A protein surface crowded with charges is awkward to bind, because each charged group that gets buried gives up water and needs a suitable partner in return. This site, on a Cro/Cl family transcriptional regulator from Bacillota, mixed acidic and basic side chains with a few nonpolar ones across helices and loops. The binder was a 123-residue nanobody. All structures and binding outcomes here were computed rather than measured.

Target sequence: MKIMIDDLLKEKDRTRYWLAKEVRITYPNLCNLADRKTASIKFEIMERICTALECTPNELLGWNQRE

Starting nanobody: DVQLVESGGGLVQPGGSLRLSCAASGFTISTYRMGWFRQAPGKEREFIGAIRAFSGHTFYAVSEWGRFTISRDNSKNTLYLQMNSLRPEDTAVYYCAARPPGSRGRYDYFNYWGQGTLVTVSS

Modelled complex:
């Protein structure tokens, strides 16, 4: 399981900056999430990210993903 | 023009294996999200799984239980579905689908579709 923010952004043709604004968190906080430097994510933030990227939590977290 | 042409379907015995191919033209396969769907007689079209644009990570519907593997060969502009341990309930028309970057909609929304290839699993 690994966070897939950059993959999803590239598929949506959007930037990290756009996402940070859309979900109302600071750009550095979004970058820490996208760079996988954090151990957790608040449920509310996860919901906003999934809404903005039009994805499921499984897609965001790479739950059903195989290499 | 974007085109997707599936091939490799046919009759196979239960427990057998089959590899489906989807030849893509009109776009570079690695830049689109590519997916596989199937439709059994009298049922709605069912999502099997997809391969992410660019990175190539694959993800699957939970119900497939690890028997199916999606891959792509960028040099041949072709998507594959490897199906193992086939069962009669896998009998369906299998469809390849493609989604360009920047598209809106759910993870399972796809803009372009192939005509399908029939897979029959029977004794």
């Amino acid at each position: 399981m690994k966070i897939m923010i950059d993959d999803l952004l590239k598929e949506k043709d959007r930037t990290r900056y756009w996402l940070a604004k859309e979900v109302r968190i600071t750009y550095p906080n979004l970058c820490n999430l996208a760079d996988r430097k954090t151990a957790s994510i608040k449920f509310e933030i996860m919901e906003r990210i999934c809404t903005a990227l039009e994805c499921t939590p499984n897609e965001l977290l790479g739950w059903n993903q195989r290499e | 023009d974007v085109q997707l042409v599936e091939s490799g379907g046919g009759l196979v015995q239960p427990g057998g294996s089959l590899r489906l191919s989807c030849a893509a033209s009109g776009f570079t396969i690695s830049t689109y999200r590519m997916g596989w769907f199937r439709q059994a007689p009298g049922k709605e079209r069912e999502f099997i799984g997809a391969i992410r644009a660019f990175s190539g990570h694959t993800f699957y519907a939970v119900s497939e239980w690890g028997r199916f593997t999606i891959s792509r060969d960028n040099s041949k502009n072709t998507l594959y579905l490897q199906m193992n341990s086939l069962r009669p309930e896998d009998t369906a028309v299998y469809y390849c689908a493609a989604r360009p970057p920047g598209s809106r909609g759910r993870y399972d929304y796809f803009n372009y579709w192939g005509q399908g290839t029939l897979v029959t699993v029977s004794s």

Numbering is sequential along each chain, with no antibody scheme applied, and all mutations are in the binder. In the starting model, R33 in the binder's CDR1 formed salt bridges with target E11 and E59. CDR2 reached target M4, D7, K10 and the C-terminal tail, while CDR3 used its backbone to hydrogen-bond with target E11, K12 and E54.

## Step 1: H57R/G102S

With H57R/G102S on the binder, predicted affinity decreased relative to the starting design. Binder H57 had rested against target M4 and Q65 and hydrogen-bonded to E67, while binder G102 had made a backbone-to-backbone hydrogen bond with target E11. The variant could not be placed reliably, so neither mutation could be singled out, and both were dropped.

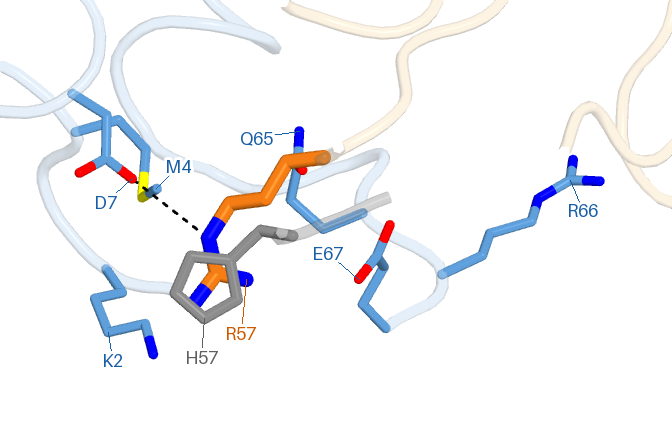
H57R is shown with the old side chain in gray, the new one in orange, and target residues including M4, Q65 and E67 in blue. In every panel, a dashed line is a polar contact in that particular model; the discussion ignores those that don't recur across predictions.

## Step 2: F54T/Y107H

The F54T/Y107H variant was predicted to bind less strongly than the starting design. Binder F54 had lain against target K10, and binder Y107 against target T56 and E59. Shrinking two aromatic side chains may have cost buried surface, though there was no dependable model of the new complex to confirm it.

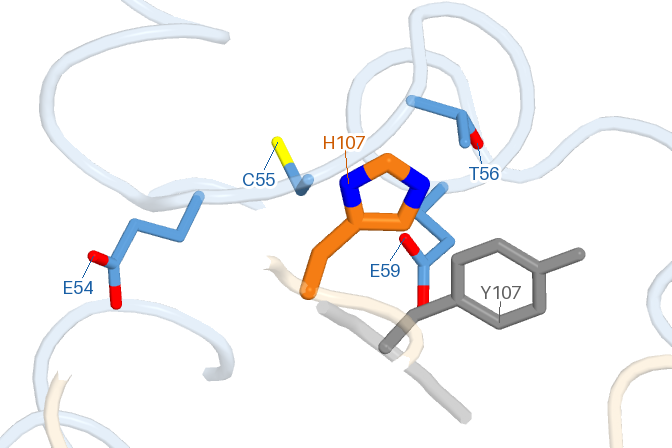
Y107H is shown with target E54, C55, T56 and E59.

## Step 3: R33P/P101G

Carrying R33P/P101G, the modelled complex appeared less stable than the starting one, and its geometry was uncertain. Proline could not reproduce the salt bridges from binder R33 to target E11 and E59, which made their loss a plausible cause. Binder P101 had only grazed target K10 and E11, but a glycine there might also have loosened CDR3.

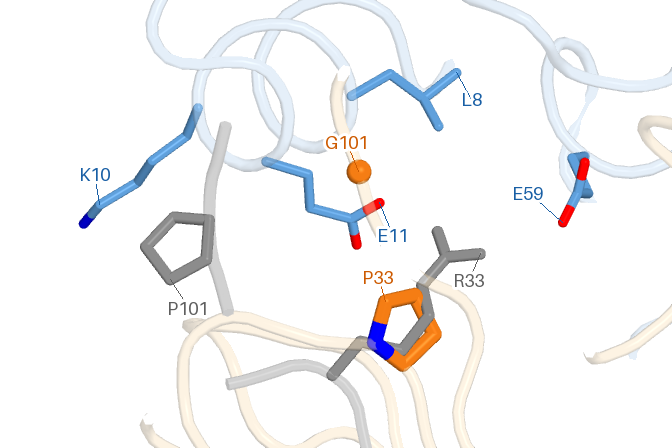
R33P and P101G are shown with target L8, K10, E11 and E59.

## Step 4: R104Y

With R104Y, the complex seemed more loosely bound in the prediction, so the starting design stayed. Binder R104 had sat near the like charge of target R14, and a neutral residue might have been expected to help. The old contact did not explain the loss, and the tyrosine's position could not be established.

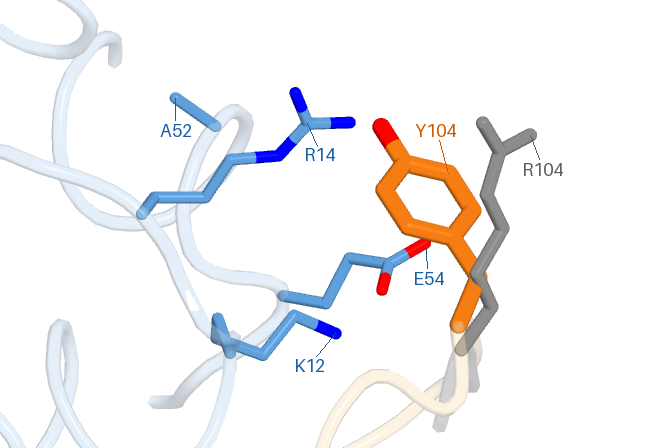
R104Y is shown with target K12, R14, A52 and E54.

## Step 5: R106Y

With R106Y, the nanobody was predicted to bind more tightly, and this became the best design so far. Binder R106, in CDR3, had scarcely reached target E54, whereas the tyrosine settled against both E54 and C55. A flat ring probably covered this target loop better than a flexible, charged chain did.

Elsewhere, binder R104 was no longer close to target R14. The salt bridge from binder R52 to target E59 and the hydrogen bond from binder H57 to target E67 also disappeared, so the gain came despite lost polar contacts.

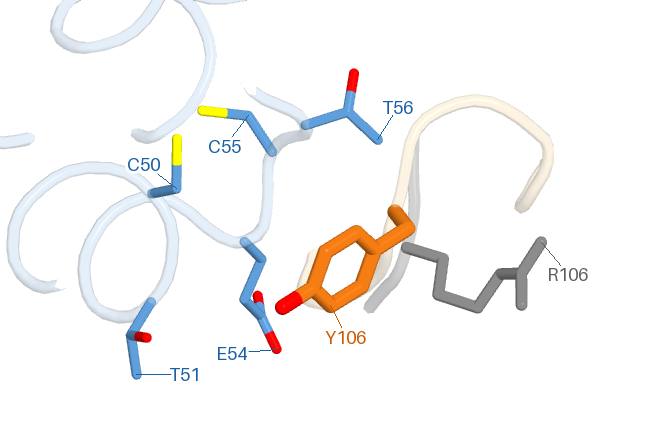
R106Y is shown with target C50, T51, E54, C55 and T56.

## Step 6: F54V/T58E

With F54V/T58E added, predicted affinity fell sharply relative to the R106Y design. Valine removed the binder ring that had leaned on target K10, and glutamate replaced binder T58, which had hydrogen-bonded to the backbone of target R66. No trustworthy arrangement of the complex emerged, leaving each mutation's share of the loss unknown.

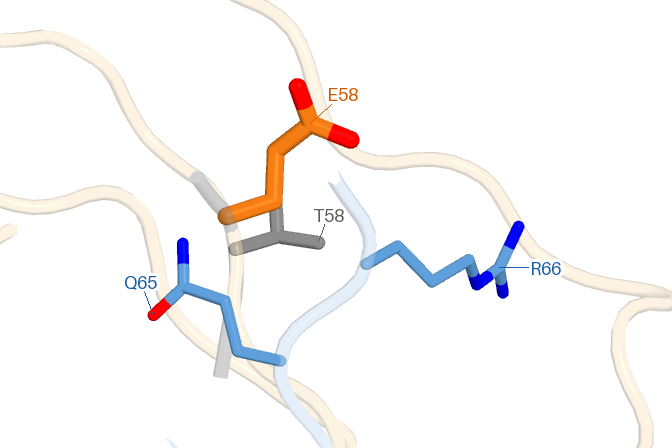
T58E is shown with target Q65 and R66.

## Step 7: T58S/R104L

The T58S/R104L variant was computed to bind far less strongly than the best design so far. In that design, binder R104 lay against target E54 and formed a salt bridge with it, which leucine could not do. Serine kept a hydroxyl at binder position 58, beside target R66. The lost charge pair was a reasonable suspect, but the mutations came together and their new contacts were unresolved.

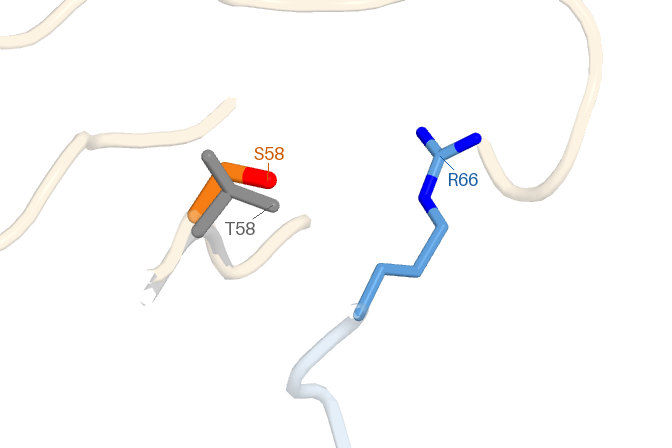
T58S is shown with target R66.

## Step 8: T58Q/G102K

Carrying T58Q/G102K, the predicted complex appeared far less stable than with R106Y alone. Both binder positions had made backbone hydrogen bonds, T58 with target R66 and G102 with target E11. Glycine allows close approaches and backbone angles that lysine tolerates poorly, so the loop may have been disturbed. That would fit step 1, although neither step isolated G102 or gave a reliable structure.

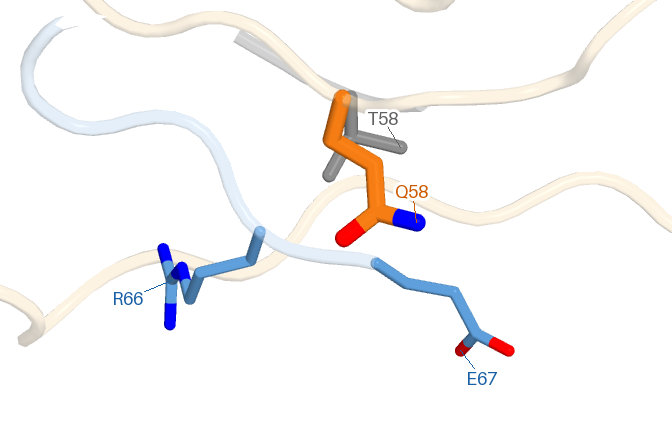
T58Q is shown with target R66 and E67.

## Step 9: Y106L

With Y106L, the modelled complex seemed more loosely bound, and the tyrosine was kept. Leucine still touched target E54 and C55, and binder F59 even gained contact with target Q65. Having the same neighbours was apparently not enough: the broad ring of tyrosine, or its hydroxyl, may have suited this partly polar loop better than a branched aliphatic group.

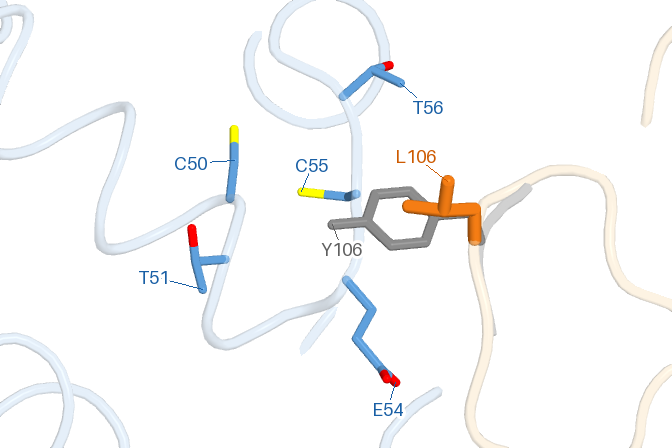
Y106L is shown with target C50, T51, E54, C55 and T56.

## Step 10: R52H/H57F

With R52H/H57F, the binder was predicted to hold the target more tightly, and both mutations were carried forward with R106Y. Binder R52 had contacted target M4 and E11 and hydrogen-bonded to Q65 and the E59 backbone. The shorter histidine fitted against target L8, E11 and E59, with a hydrogen bond to E59. At binder position 57, histidine had touched target M4 and Q65, while phenylalanine reached M4, E59, G62 and W63.

The pair seemed to make better use of the site's nonpolar side chains while keeping a polar partner for target E59, though neither mutation was tested alone. Binder E64 picked up a salt bridge with target R66, while binder F59 and Y60 lost their contacts with target N64.

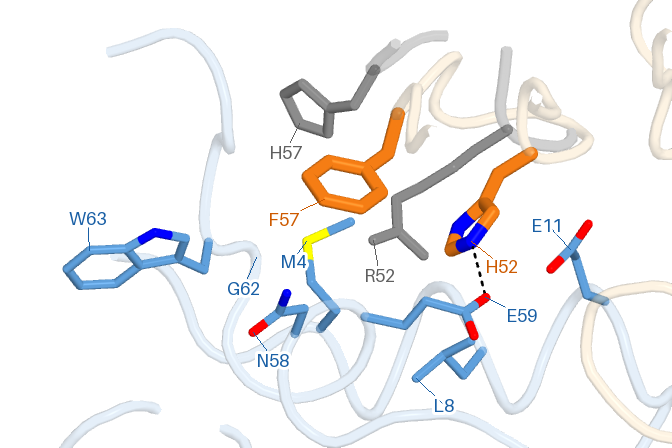
R52H and H57F are shown with target residues including M4, L8, E11, E59, G62 and W63.

## Step 11: F54P/Y106Q

With F54P/Y106Q on the binder, computed affinity dropped steeply relative to the best design so far. Binder F54 had covered target K10 and E11, and binder Y106 had rested on target E54. Both rings were removed, and proline may also have distorted CDR2. Either change could have mattered, since the model did not settle on a binding mode.

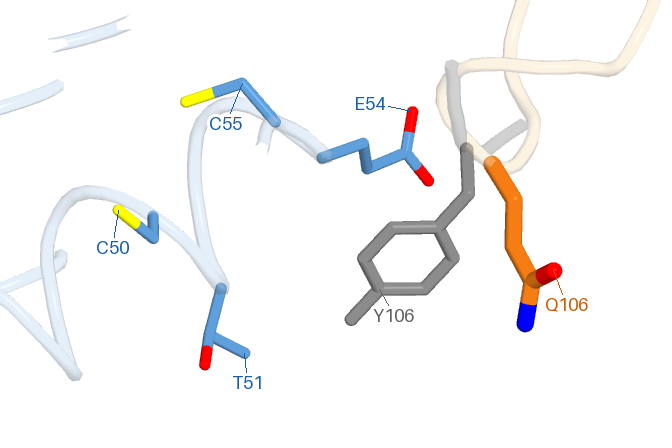
Y106Q is shown with target C50, T51, E54 and C55.

## Step 12: T58E/S103R

The T58E/S103R variant was predicted to bind more strongly, and both mutations joined the best design so far. By then binder T58 had no persistent target contact, and glutamate only brushed target N64. Binder R103 kept the backbone hydrogen bond that serine had made with target K12, and binder F57 gained contact with target N64.

These small differences did not clearly explain the gain. T58E had also been part of the large loss in step 6, with another partner and in another background, which showed how little a double mutation can say about either half.

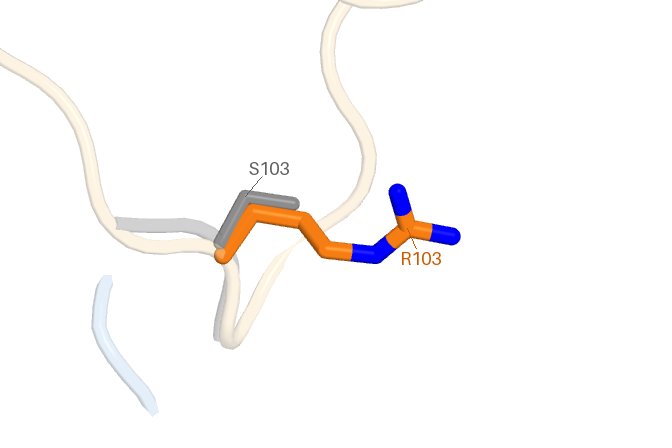
S103R is shown with no target residue close enough to be drawn.

## Step 13: R99K

Carrying R99K, the modelled complex appeared about as stable as the best design so far, and arginine was retained. Either side chain placed a positive charge near target K12, so the swap presumably left any repulsion much as it was.

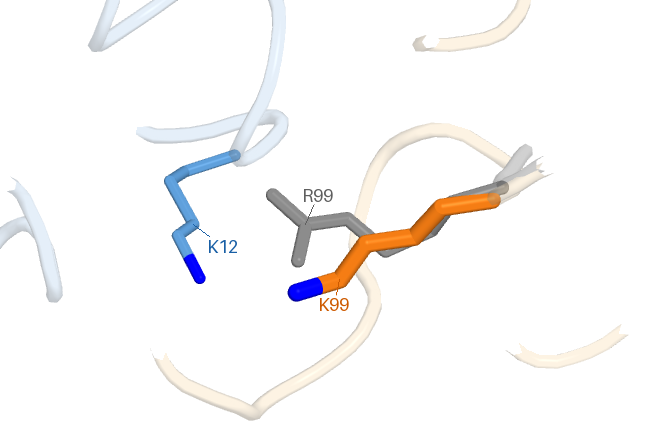
R99K is shown with target K12.

## Step 14: S55N/F59Y

With S55N/F59Y, the complex seemed much more loosely bound in the prediction. Binder N55 kept serine's contact with target D7 and added a hydrogen bond, but binder Y59 hardly reached target E59, where phenylalanine had sat closely. Binder H52 lost target L8, and binder Y107 lost a backbone hydrogen bond with target E54. These losses may have outweighed the gains, which included new packing of binder R33 against target E11 and binder R104 against target E54.

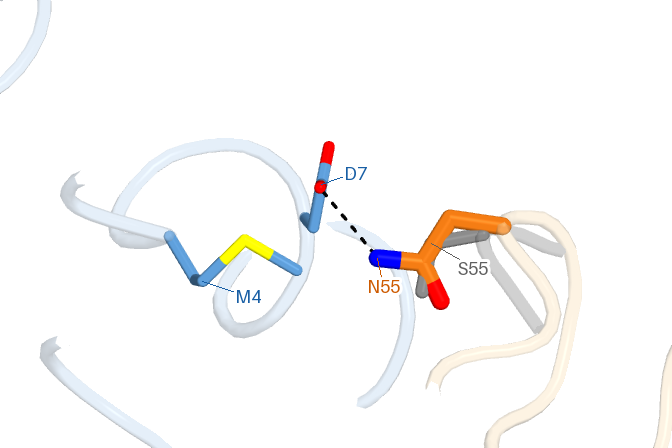
S55N is shown with target M4 and D7.

## Step 15: S55R/Y106S

With S55R/Y106S, the nanobody was expected to bind far less tightly. Binder R55 turned serine's contact with target D7 into a salt bridge, but also approached the positive target R36. Binder S106 kept little of the tyrosine's contact with target E54.

Binder R33 and P101 gained packing against target E11 as binder F54 lost it. Binder F57 also lost target E59, and the backbone bond from binder Y107 to target E54 disappeared. Repulsion and the missing ring could both have contributed.

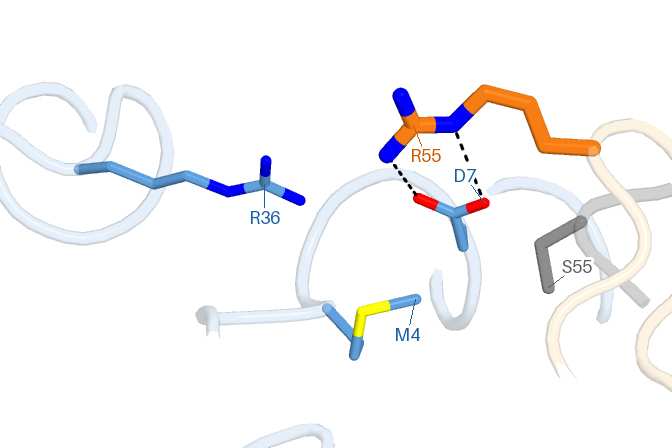
S55R is shown with target M4, D7 and R36.

## Step 16: P101S/R104L

With P101S/R104L, predicted affinity decreased relative to the best design so far. Binder position 101 made only glancing contact before and after, while binder L104 traded arginine's salt bridge with target E54 for contact with target R14. Backbone hydrogen bonds from binder R103 to target K12 and from binder Y107 to target E54 also went, suggesting that the pair had unsettled CDR3.

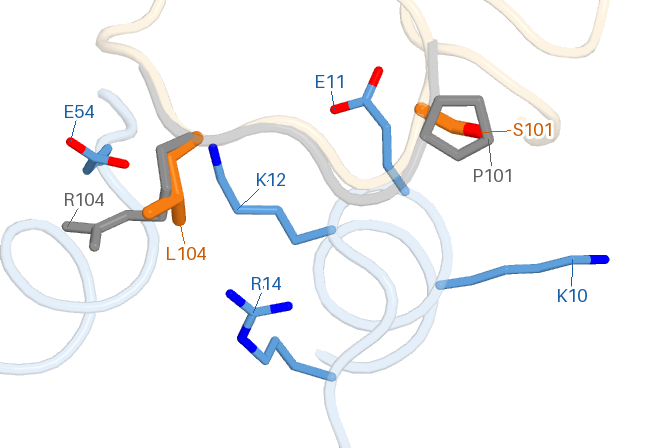
P101S and R104L are shown with target K10, E11, K12, R14 and E54.

## Step 17: R103Y/R104M

The R103Y/R104M variant was predicted to bind much less strongly and was not kept. Binder Y103 only skimmed target K12, without arginine's backbone hydrogen bond. Binder M104 lay against target K12 and R14 in place of the salt bridge to target E54. As in step 16, nonpolar contact seemed a poor substitute for the polar links, though the two mutations could not be separated.

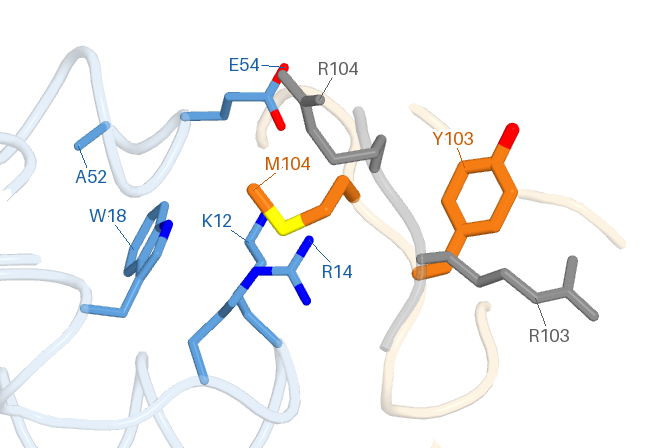
R103Y and R104M are shown with target K12, R14, W18, A52 and E54.

## What the predictions favored

The best design overall came from step 12 and carried R52H/H57F/T58E/S103R/R106Y. Its predicted binding was far better than that of the starting nanobody, with moderate confidence in the modelled interface.

Final nanobody: DVQLVESGGGLVQPGGSLRLSCAASGFTISTYRMGWFRQAPGKEREFIGAIHAFSGFEFYAVSEWGRFTISRDNSKNTLYLQMNSLRPEDTAVYYCAARPPGRRGYYDYFNYWGQGTLVTVSS

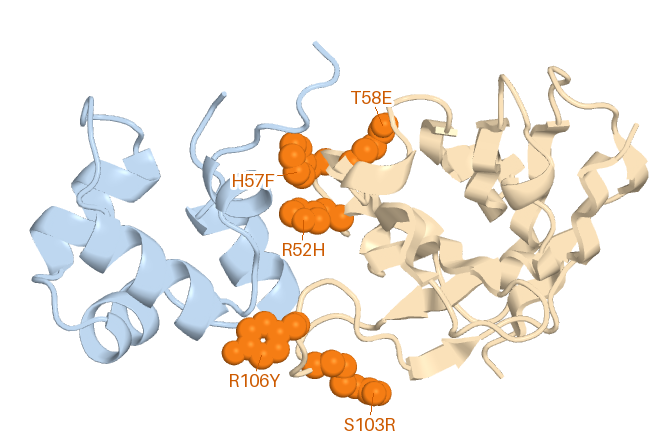
The whole final complex is shown with the target in pale blue, the binder in pale orange, and side chains that differ from the start as orange spheres.

The predictions favored a binder that paired the target's glutamates with arginines and laid rings over the surface around them. Binder R33 bridged target E11 and E59, and binder R104 paired with target E54. At binder position 106, beside target E54, tyrosine beat both arginine and leucine as single mutations, the cleanest evidence for any side chain. In CDR2, the favored combination was a compact, hydrogen-bonding H52 against target L8 and E59 with a nonpolar F57 against target M4 and W63.

CDR3 also held target E11, K12 and E54 through the backbone of binder G102, R103, G105 and Y107, so its shape looked worth preserving. Binder E58 and R103 were favored as a pair for unclear reasons, and position 99 accepted lysine about as well as arginine.

The clearest thing to avoid was an uncharged replacement for binder R104, since every variant with one was predicted to bind more weakly. Replacing binder R33, F54, G102 or Y107, or enlarging S55, was also disfavored, though only ever alongside another mutation. A new hydrogen bond or salt bridge to target D7 did not rescue designs that lost packing and backbone contacts elsewhere.